Designing a nanobody against a Tepidimonas phage tail assembly chaperone

Target, phage tail assembly chaperone protein (E, or 41 or 14) from Tepidimonas, possibly a single domain: MDQQPATMAPQTVRVQLSSPIEINGAKVGYITMREPVWDDIIAARRNRTADEAERDVLLFASLTETPPEVIRRLPLRDVKRLQKAFDELSGEDFLP

Starting nanobody, numbered sequentially rather than by an antibody scheme: QVQLVESGGGLVQAGGSLRLSCAVSGRTFSLYAVGWFRQAPGKEREFVAGIRWSTGKSYVADSAKGRFTISRDNAKNSVYLQMDSLKPEDTALYYCAAIISYADFSGRVESNYSYWGQGTQVTVSS

All structures and binding changes described here were computer predictions, not laboratory measurements.

Step 1. With p.Tyr115Ile installed, the binder was predicted to bind about as well as the starting design, which remained the baseline. Tyr115 in CDR3 had only grazed target Glu52, and isoleucine made no lasting contact. The ring apparently contributed little in this design.

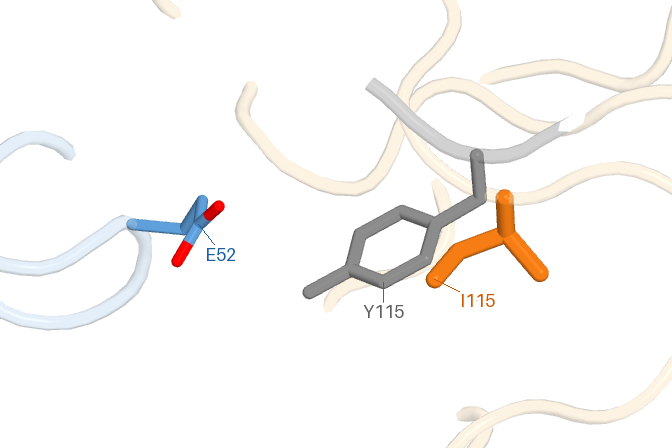
p.Tyr115Ile near target Glu52, with the old side chain gray, the new one orange and target residues blue. The close-ups each come from a single predicted structure, whose polar contacts are dashed; the discussion ignores those that don't recur across predictions.

Step 2. The p.Tyr102Trp + p.Ser106Arg variant was predicted to bind better, and it became the baseline. In CDR3, Trp102 kept tyrosine's backbone hydrogen bond to target Asp56 and its packing against Phe60, Gln83 and Phe86, while adding hydrogen bonds to Asp87 and the Gln83 backbone. Arg106 kept serine's bond to the target Pro96 backbone and also lay against Trp38. An indole offers a broad face plus a hydrogen-bond donor, and arginine sits well on aromatic rings, so either replacement could have helped.

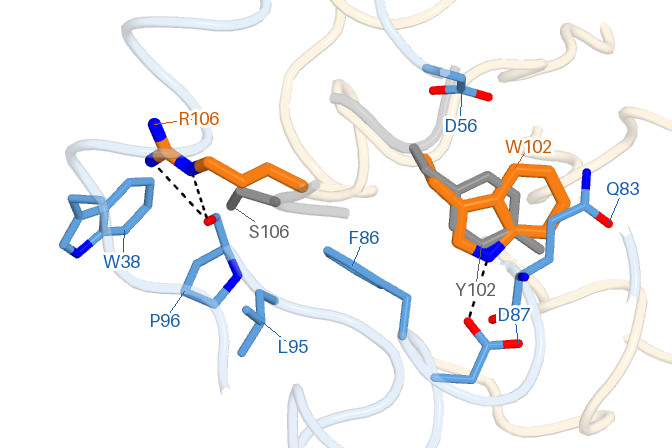
p.Tyr102Trp + p.Ser106Arg with target Trp38, Asp56, Gln83, Phe86, Asp87 and Pro96.

Step 3. For p.Arg52Lys + p.Gly107Leu, the prediction was a loss of affinity, and the baseline stood. Arg52 in CDR2 had formed a salt bridge with target Asp87 and rested against Phe94, whereas lysine only brushed Asp87 and its neighbors. Leu107 in CDR3 lost glycine's faint contact with target Phe94 and Leu95, and binder Ala33 and Tyr59 let go of Phe94. Either the loss of arginine's flat, charged group or the added bulk at 107 may have been responsible.

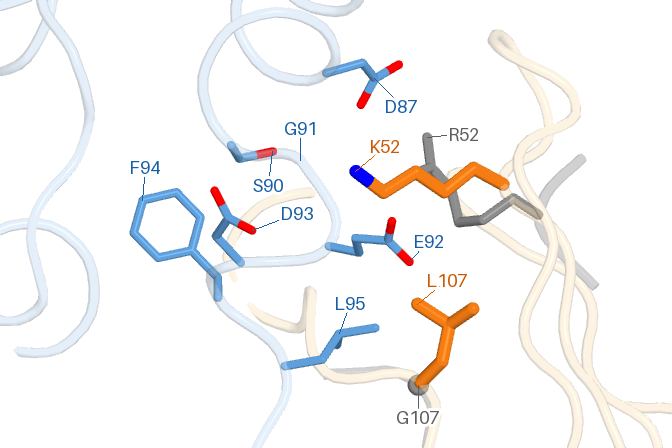
p.Arg52Lys + p.Gly107Leu with target Asp87, Ser90, Gly91, Phe94 and Leu95.

Step 4. Placing p.Gly50Arg + p.Tyr113Trp on the binder sent predicted binding far below the baseline, and both were dropped. Gly50 in CDR2 and Tyr113 in CDR3 had each lightly touched target Phe94. Trp113 made no stable contact, and although Arg50 pressed against Phe94, binder Ala33, Arg52 and Tyr59 all lost it. The arginine may have filled space that the target's ring needed, though it was not tested alone.

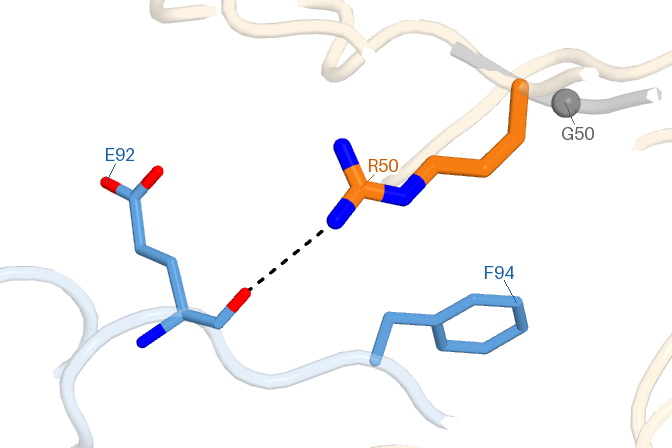
p.Gly50Arg beside target Glu92 and Phe94.

Step 5. For the p.Trp102Lys variant, predicted affinity fell sharply, and Trp102 was kept. The indole had lain among target Phe60, Gln83 and Phe86, but with lysine the binder could not be placed reliably on the target. A flexible, charged chain was probably a poor substitute for a ring on this partly aromatic surface, even with acidic residues nearby.

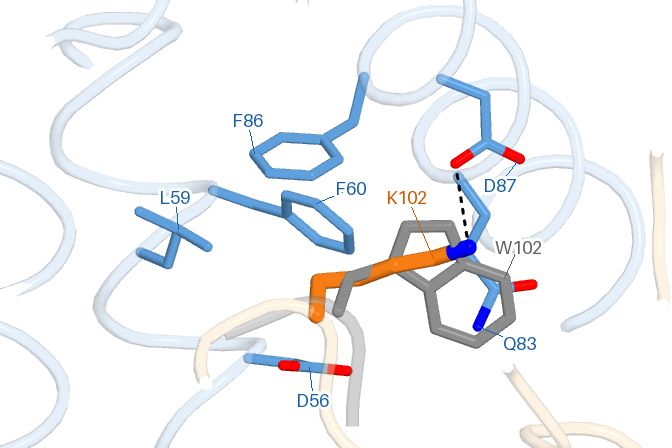
p.Trp102Lys among target Asp56, Phe60, Gln83, Phe86 and Asp87.

Step 6. The pair p.Tyr113Val + p.Ser114Ala was predicted to weaken affinity greatly and was discarded. In CDR3, Tyr113 had skimmed target Phe94 and Ser114 had hydrogen-bonded to Glu52, while the variant gave no trustworthy complex. Alanine cannot make that side-chain bond, but such modest contacts hardly explained so large a loss. Tyr113 may have helped support the loop's shape.

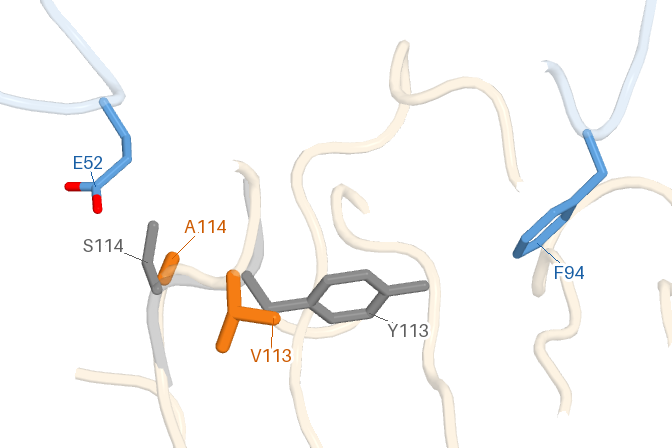
p.Tyr113Val + p.Ser114Ala laid onto the earlier design's pose, with target Glu52 and Phe94.

Step 7. With p.Ala103Met installed, the binder was expected to be far inferior, so alanine stayed. The backbone of Ala103 in CDR3 had hydrogen-bonded to target Asp56, and with methionine no dependable binding mode emerged. Because that bond held the loop close to a target helix, there was probably little room for a long side chain.

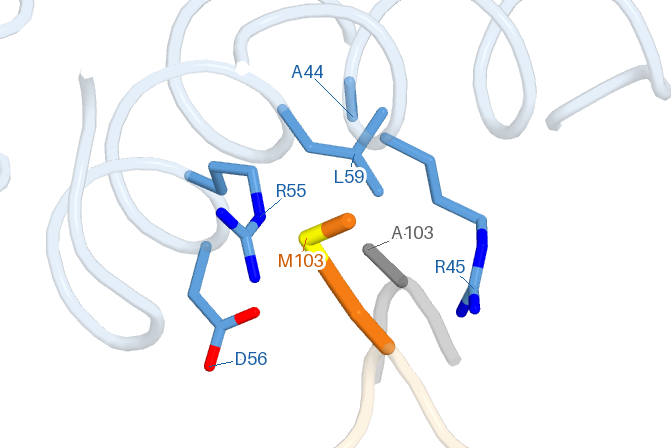
p.Ala103Met with target Ala44, Arg45, Arg55, Asp56 and Leu59.

Step 8. The p.Thr55Tyr + p.Trp102Phe variant was judged worse than the baseline in predicted binding and was set aside. Tyr55 in CDR2 reached target Asp87, which threonine had not steadily touched. Phe102 preserved the packing against target Phe60, Gln83 and Phe86 but lacked the indole's hydrogen bonds, and binder Ala103 lost its bond to Asp56. The missing bonds were a plausible cause, although the two replacements were not separated.

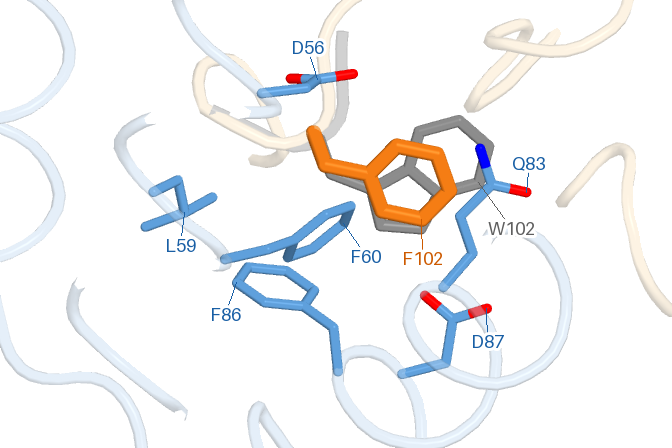
p.Trp102Phe with target Asp56, Phe60, Gln83, Phe86 and Asp87.

Step 9. For p.Asp104Tyr, the prediction was a large loss of affinity, and the baseline was unchanged. Asp104 in CDR3 had formed salt bridges with target Arg45 and Arg55, whereas the tyrosine variant had no convincing bound structure. A bulky neutral ring presumably could not replace a compact negative charge between these arginines.

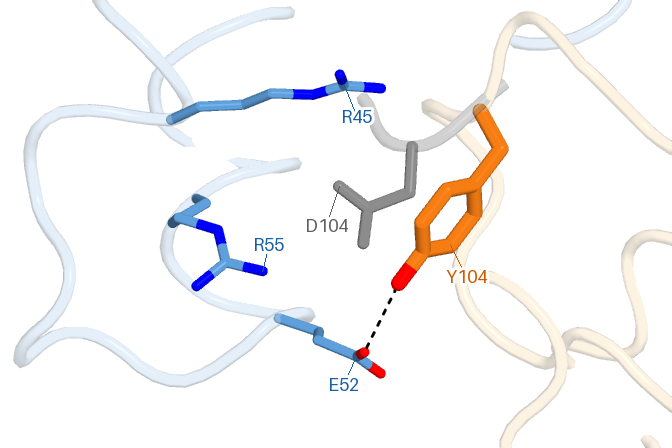
p.Asp104Tyr with target Arg45, Glu52 and Arg55.

Step 10. With p.Trp102Leu + p.Phe105Tyr on the binder, computed binding went steeply down, and neither was retained. Trp102 had covered target Phe60, Gln83 and Phe86, and Phe105, also in CDR3, had nestled among Trp38, Ile41, Phe86 and Leu95. The variant could not be docked with confidence. Leucine removed a ring and its hydrogen-bond donor, while tyrosine brought a hydroxyl to a hydrophobic site, and either might have been costly.

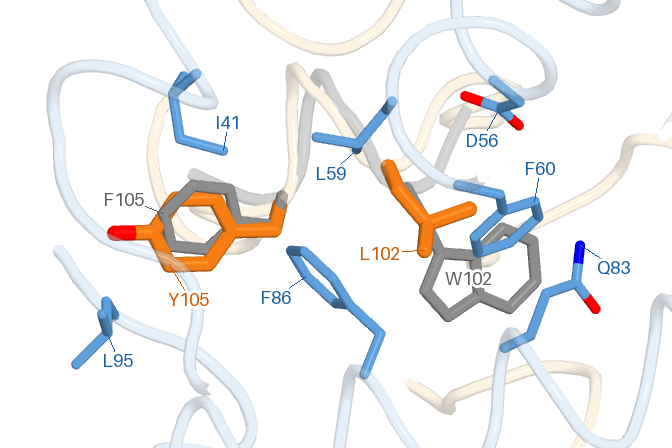
p.Trp102Leu + p.Phe105Tyr with target Ile41, Phe60, Gln83, Phe86 and Leu95.

Step 11. For the p.Gly50Asn variant, modelled affinity fell, and glycine was kept. Asn50 met target Leu95, but binder Ala33, Arg52 and Tyr59 lost Phe94, as they had in step 4. This lone replacement suggested that glycine's value lay in leaving room for the target's ring.

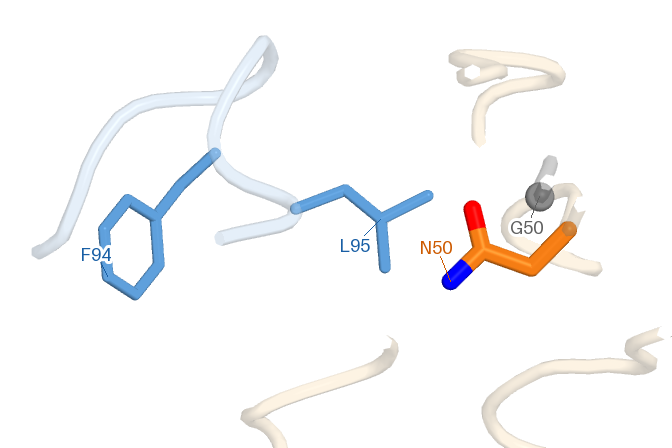
p.Gly50Asn beside target Phe94 and Leu95.

Step 12. The pair p.Ser30Gly + p.Arg108Gln was predicted to improve affinity and was carried forward as the new baseline. Gly30 in CDR1 just brushed target Gln83, where serine had made no lasting contact. Gln108 in CDR3 reproduced arginine's packing along target Phe94, Leu95 and Pro96 and its hydrogen bonds to that backbone. A positive charge thus seemed unnecessary at 108, but the contacts did not explain the gain.

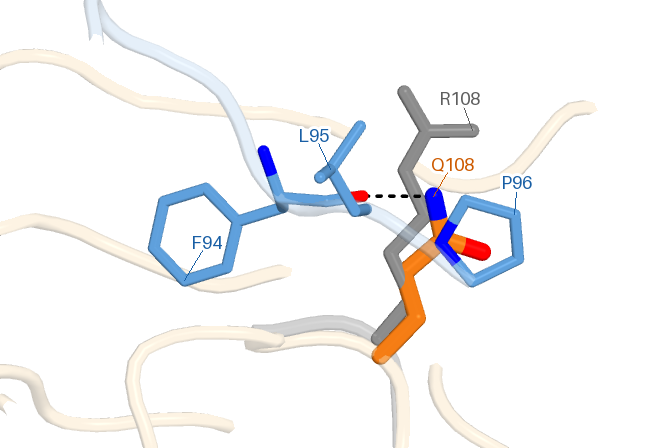
p.Arg108Gln along target Phe94, Leu95 and Pro96.

Step 13. With p.Asp104Glu installed, the binder was predicted to be inferior, so aspartate remained. Glutamate kept the salt bridges to target Arg45 and Arg55, yet binder Phe105 lost target Phe86 and Arg106 lost Leu95. The extra methylene probably nudged the neighboring residues out of place, which suggested that length mattered here as well as charge.

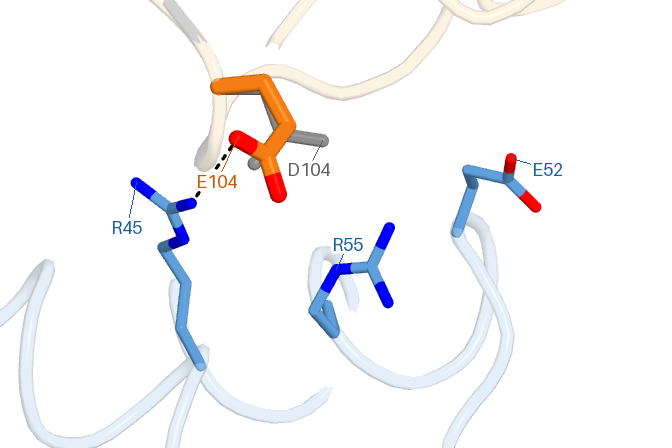
p.Asp104Glu with target Arg45, Glu52 and Arg55.

Step 14. The p.Ile100Leu variant was judged better in predicted binding and became the baseline. Both side chains lay against target Glu52 from this CDR3 position. With leucine, however, binder Tyr115 also packed against Glu52 and hydrogen-bonded to it, and Trp102 settled against target Asp56, although binder Lys57 lost Glu92. Moving the branch point away from the backbone may have let the loop seat more closely.

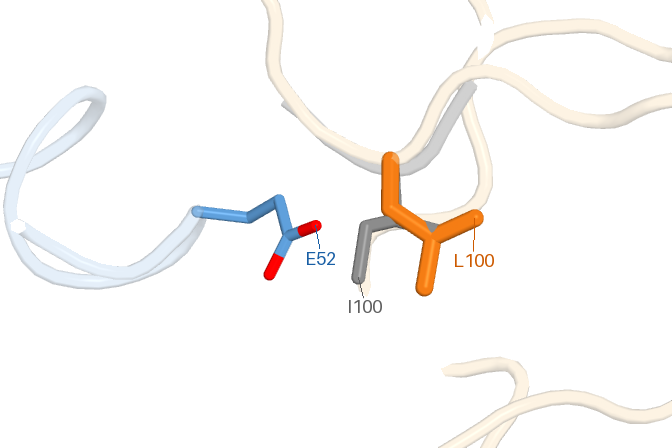
p.Ile100Leu beside target Glu52.

Step 15. For p.Trp102Tyr + p.Arg106Ser, the prediction was a large drop in affinity, and the baseline held. Tyr102 kept the packing but not the hydrogen bonds to target Gln83 and Asp87. Ser106 still bonded to the target Pro96 backbone but gave up Trp38 and Leu95, and binder Phe105 lost Phe86. This reversal of step 2 supported the value of the tryptophan and arginine together without showing which mattered more.

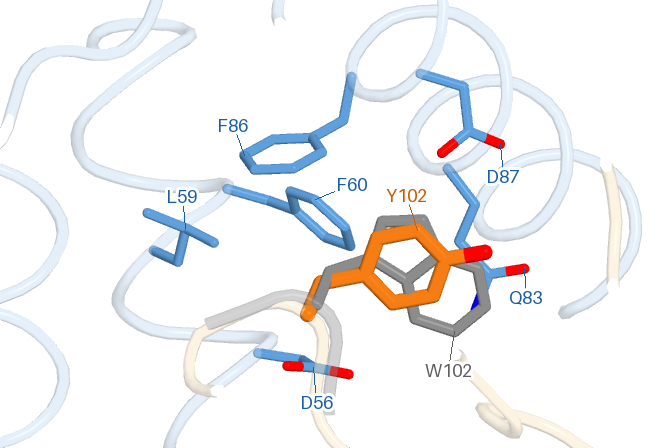
p.Trp102Tyr with target Asp56, Phe60, Gln83, Phe86 and Asp87.

Step 16. Placing p.Gly50Phe + p.Phe105Ile on the binder lowered predicted binding, and both were dropped. Phe50 made no stable target contact. Ile105 kept phenylalanine's contacts with target Ile41, Phe86 and Leu95 and added Trp38 and Phe94, but binder Ala33 lost Phe94 and Gln108 lost its bond to that residue's backbone. Crowding at 50 would fit the earlier steps, so isoleucine could not be assigned the loss.

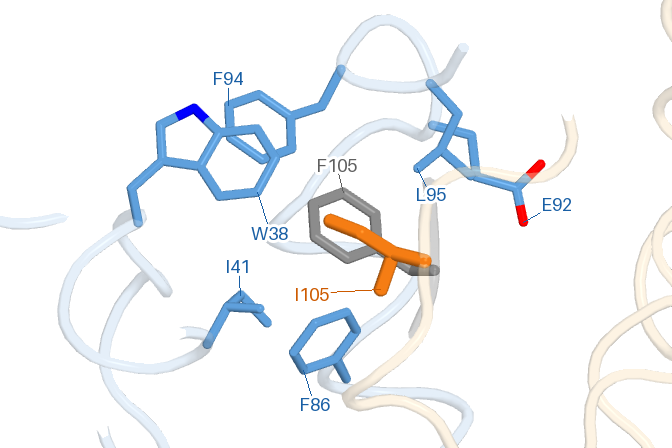
p.Phe105Ile among target Trp38, Ile41, Phe86, Phe94 and Leu95.

Step 17. For the p.Gly30Thr + p.Gln108Leu variant, predicted affinity fell, and the baseline was retained. Thr30 lost glycine's faint contact with target Gln83. Leu108 still lay against target Phe94 and Pro96 but lacked the hydrogen bonds to the Phe94 and Leu95 backbone. Arginine and glutamine had both supported those bonds, hinting at a preference for a long polar side chain, though position 30 may also have contributed.

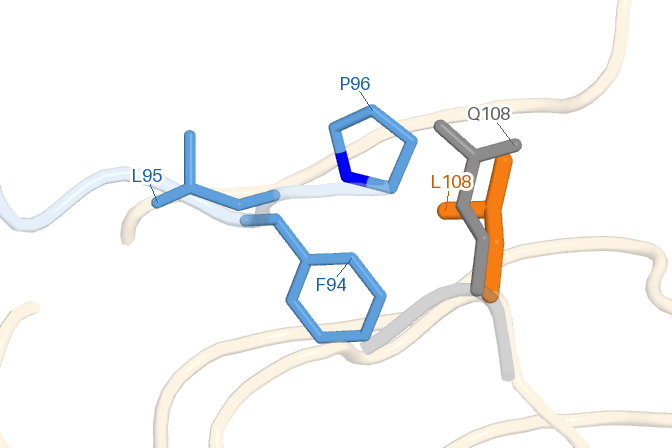
p.Gln108Leu along target Phe94, Leu95 and Pro96.

Step 18. The replacement p.Gly107Gln was predicted to weaken affinity greatly, so glycine stayed. Glutamine gained a hydrogen bond to the target Asp93 backbone, but binder Ala33 and Gln108 both lost Phe94. Together with step 3, this suggested that a side chain at 107 disturbed the seating of the target's loop by more than a new bond could repay.

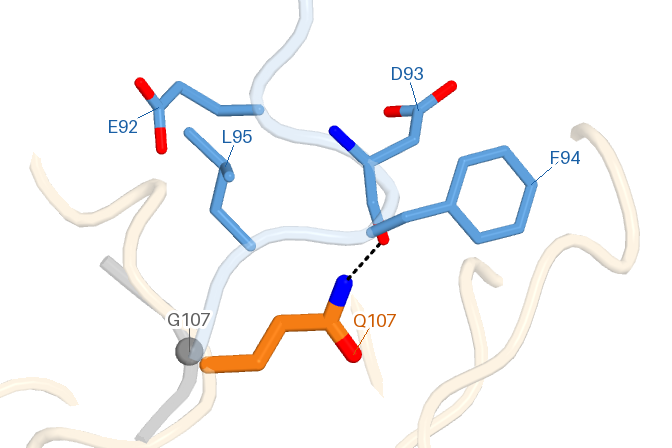
p.Gly107Gln with target Glu92, Asp93, Phe94 and Leu95.

The best design was the baseline from step 14, carrying p.Ser30Gly + p.Ile100Leu + p.Tyr102Trp + p.Ser106Arg + p.Arg108Gln. It had a confidently modelled interface and was predicted to bind far better than the starting nanobody.

Final sequence: QVQLVESGGGLVQAGGSLRLSCAVSGRTFGLYAVGWFRQAPGKEREFVAGIRWSTGKSYVADSAKGRFTISRDNAKNSVYLQMDSLKPEDTALYYCAAILSWADFRGQVESNYSYWGQGTQVTVSS

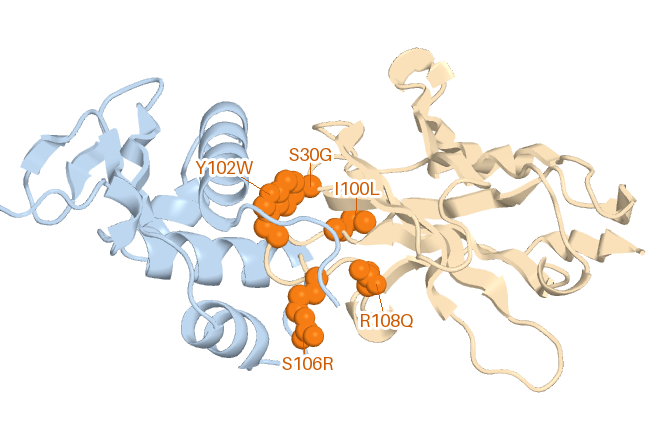
The whole final complex, with the target pale blue, the binder pale orange and side chains that differ from the start shown as orange spheres.

Against the target's helices, the predictions favored a closely fitted CDR3. Its preferred residues were leucine at 100 beside target Glu52, tryptophan at 102 against Phe60, Gln83 and Phe86, small alanine at 103 near Asp56, and short, acidic aspartate at 104 between Arg45 and Arg55. Hydrophobic Phe105 occupied the site formed by target Ile41, Phe86 and Leu95, and Arg106, favored together with Trp102, reached Trp38. In CDR1, Phe29 rested against target Leu76, Val79 and Lys80 but was never varied.

For the target's loop from Glu92 to Pro96, the predictions favored open space and backbone hydrogen bonds. Binder Ala33, Phe47, Arg52 and Tyr59 cradled target Phe94, with Arg52 also pairing with Asp87 and Asp93. Glycines at 50 and 107 appeared to leave the necessary room, while polar Gln108, favored together with Gly30, bonded to the loop's backbone.

The predictions argued against side chains at 50 or 107, bulk at 103, a longer or neutral residue at 104, loss of the aromatic ring at 102, and trimming Tyr113 and Ser114 together. Whenever a replacement added a contact but pulled target Phe94 away from Ala33, predicted binding was weaker.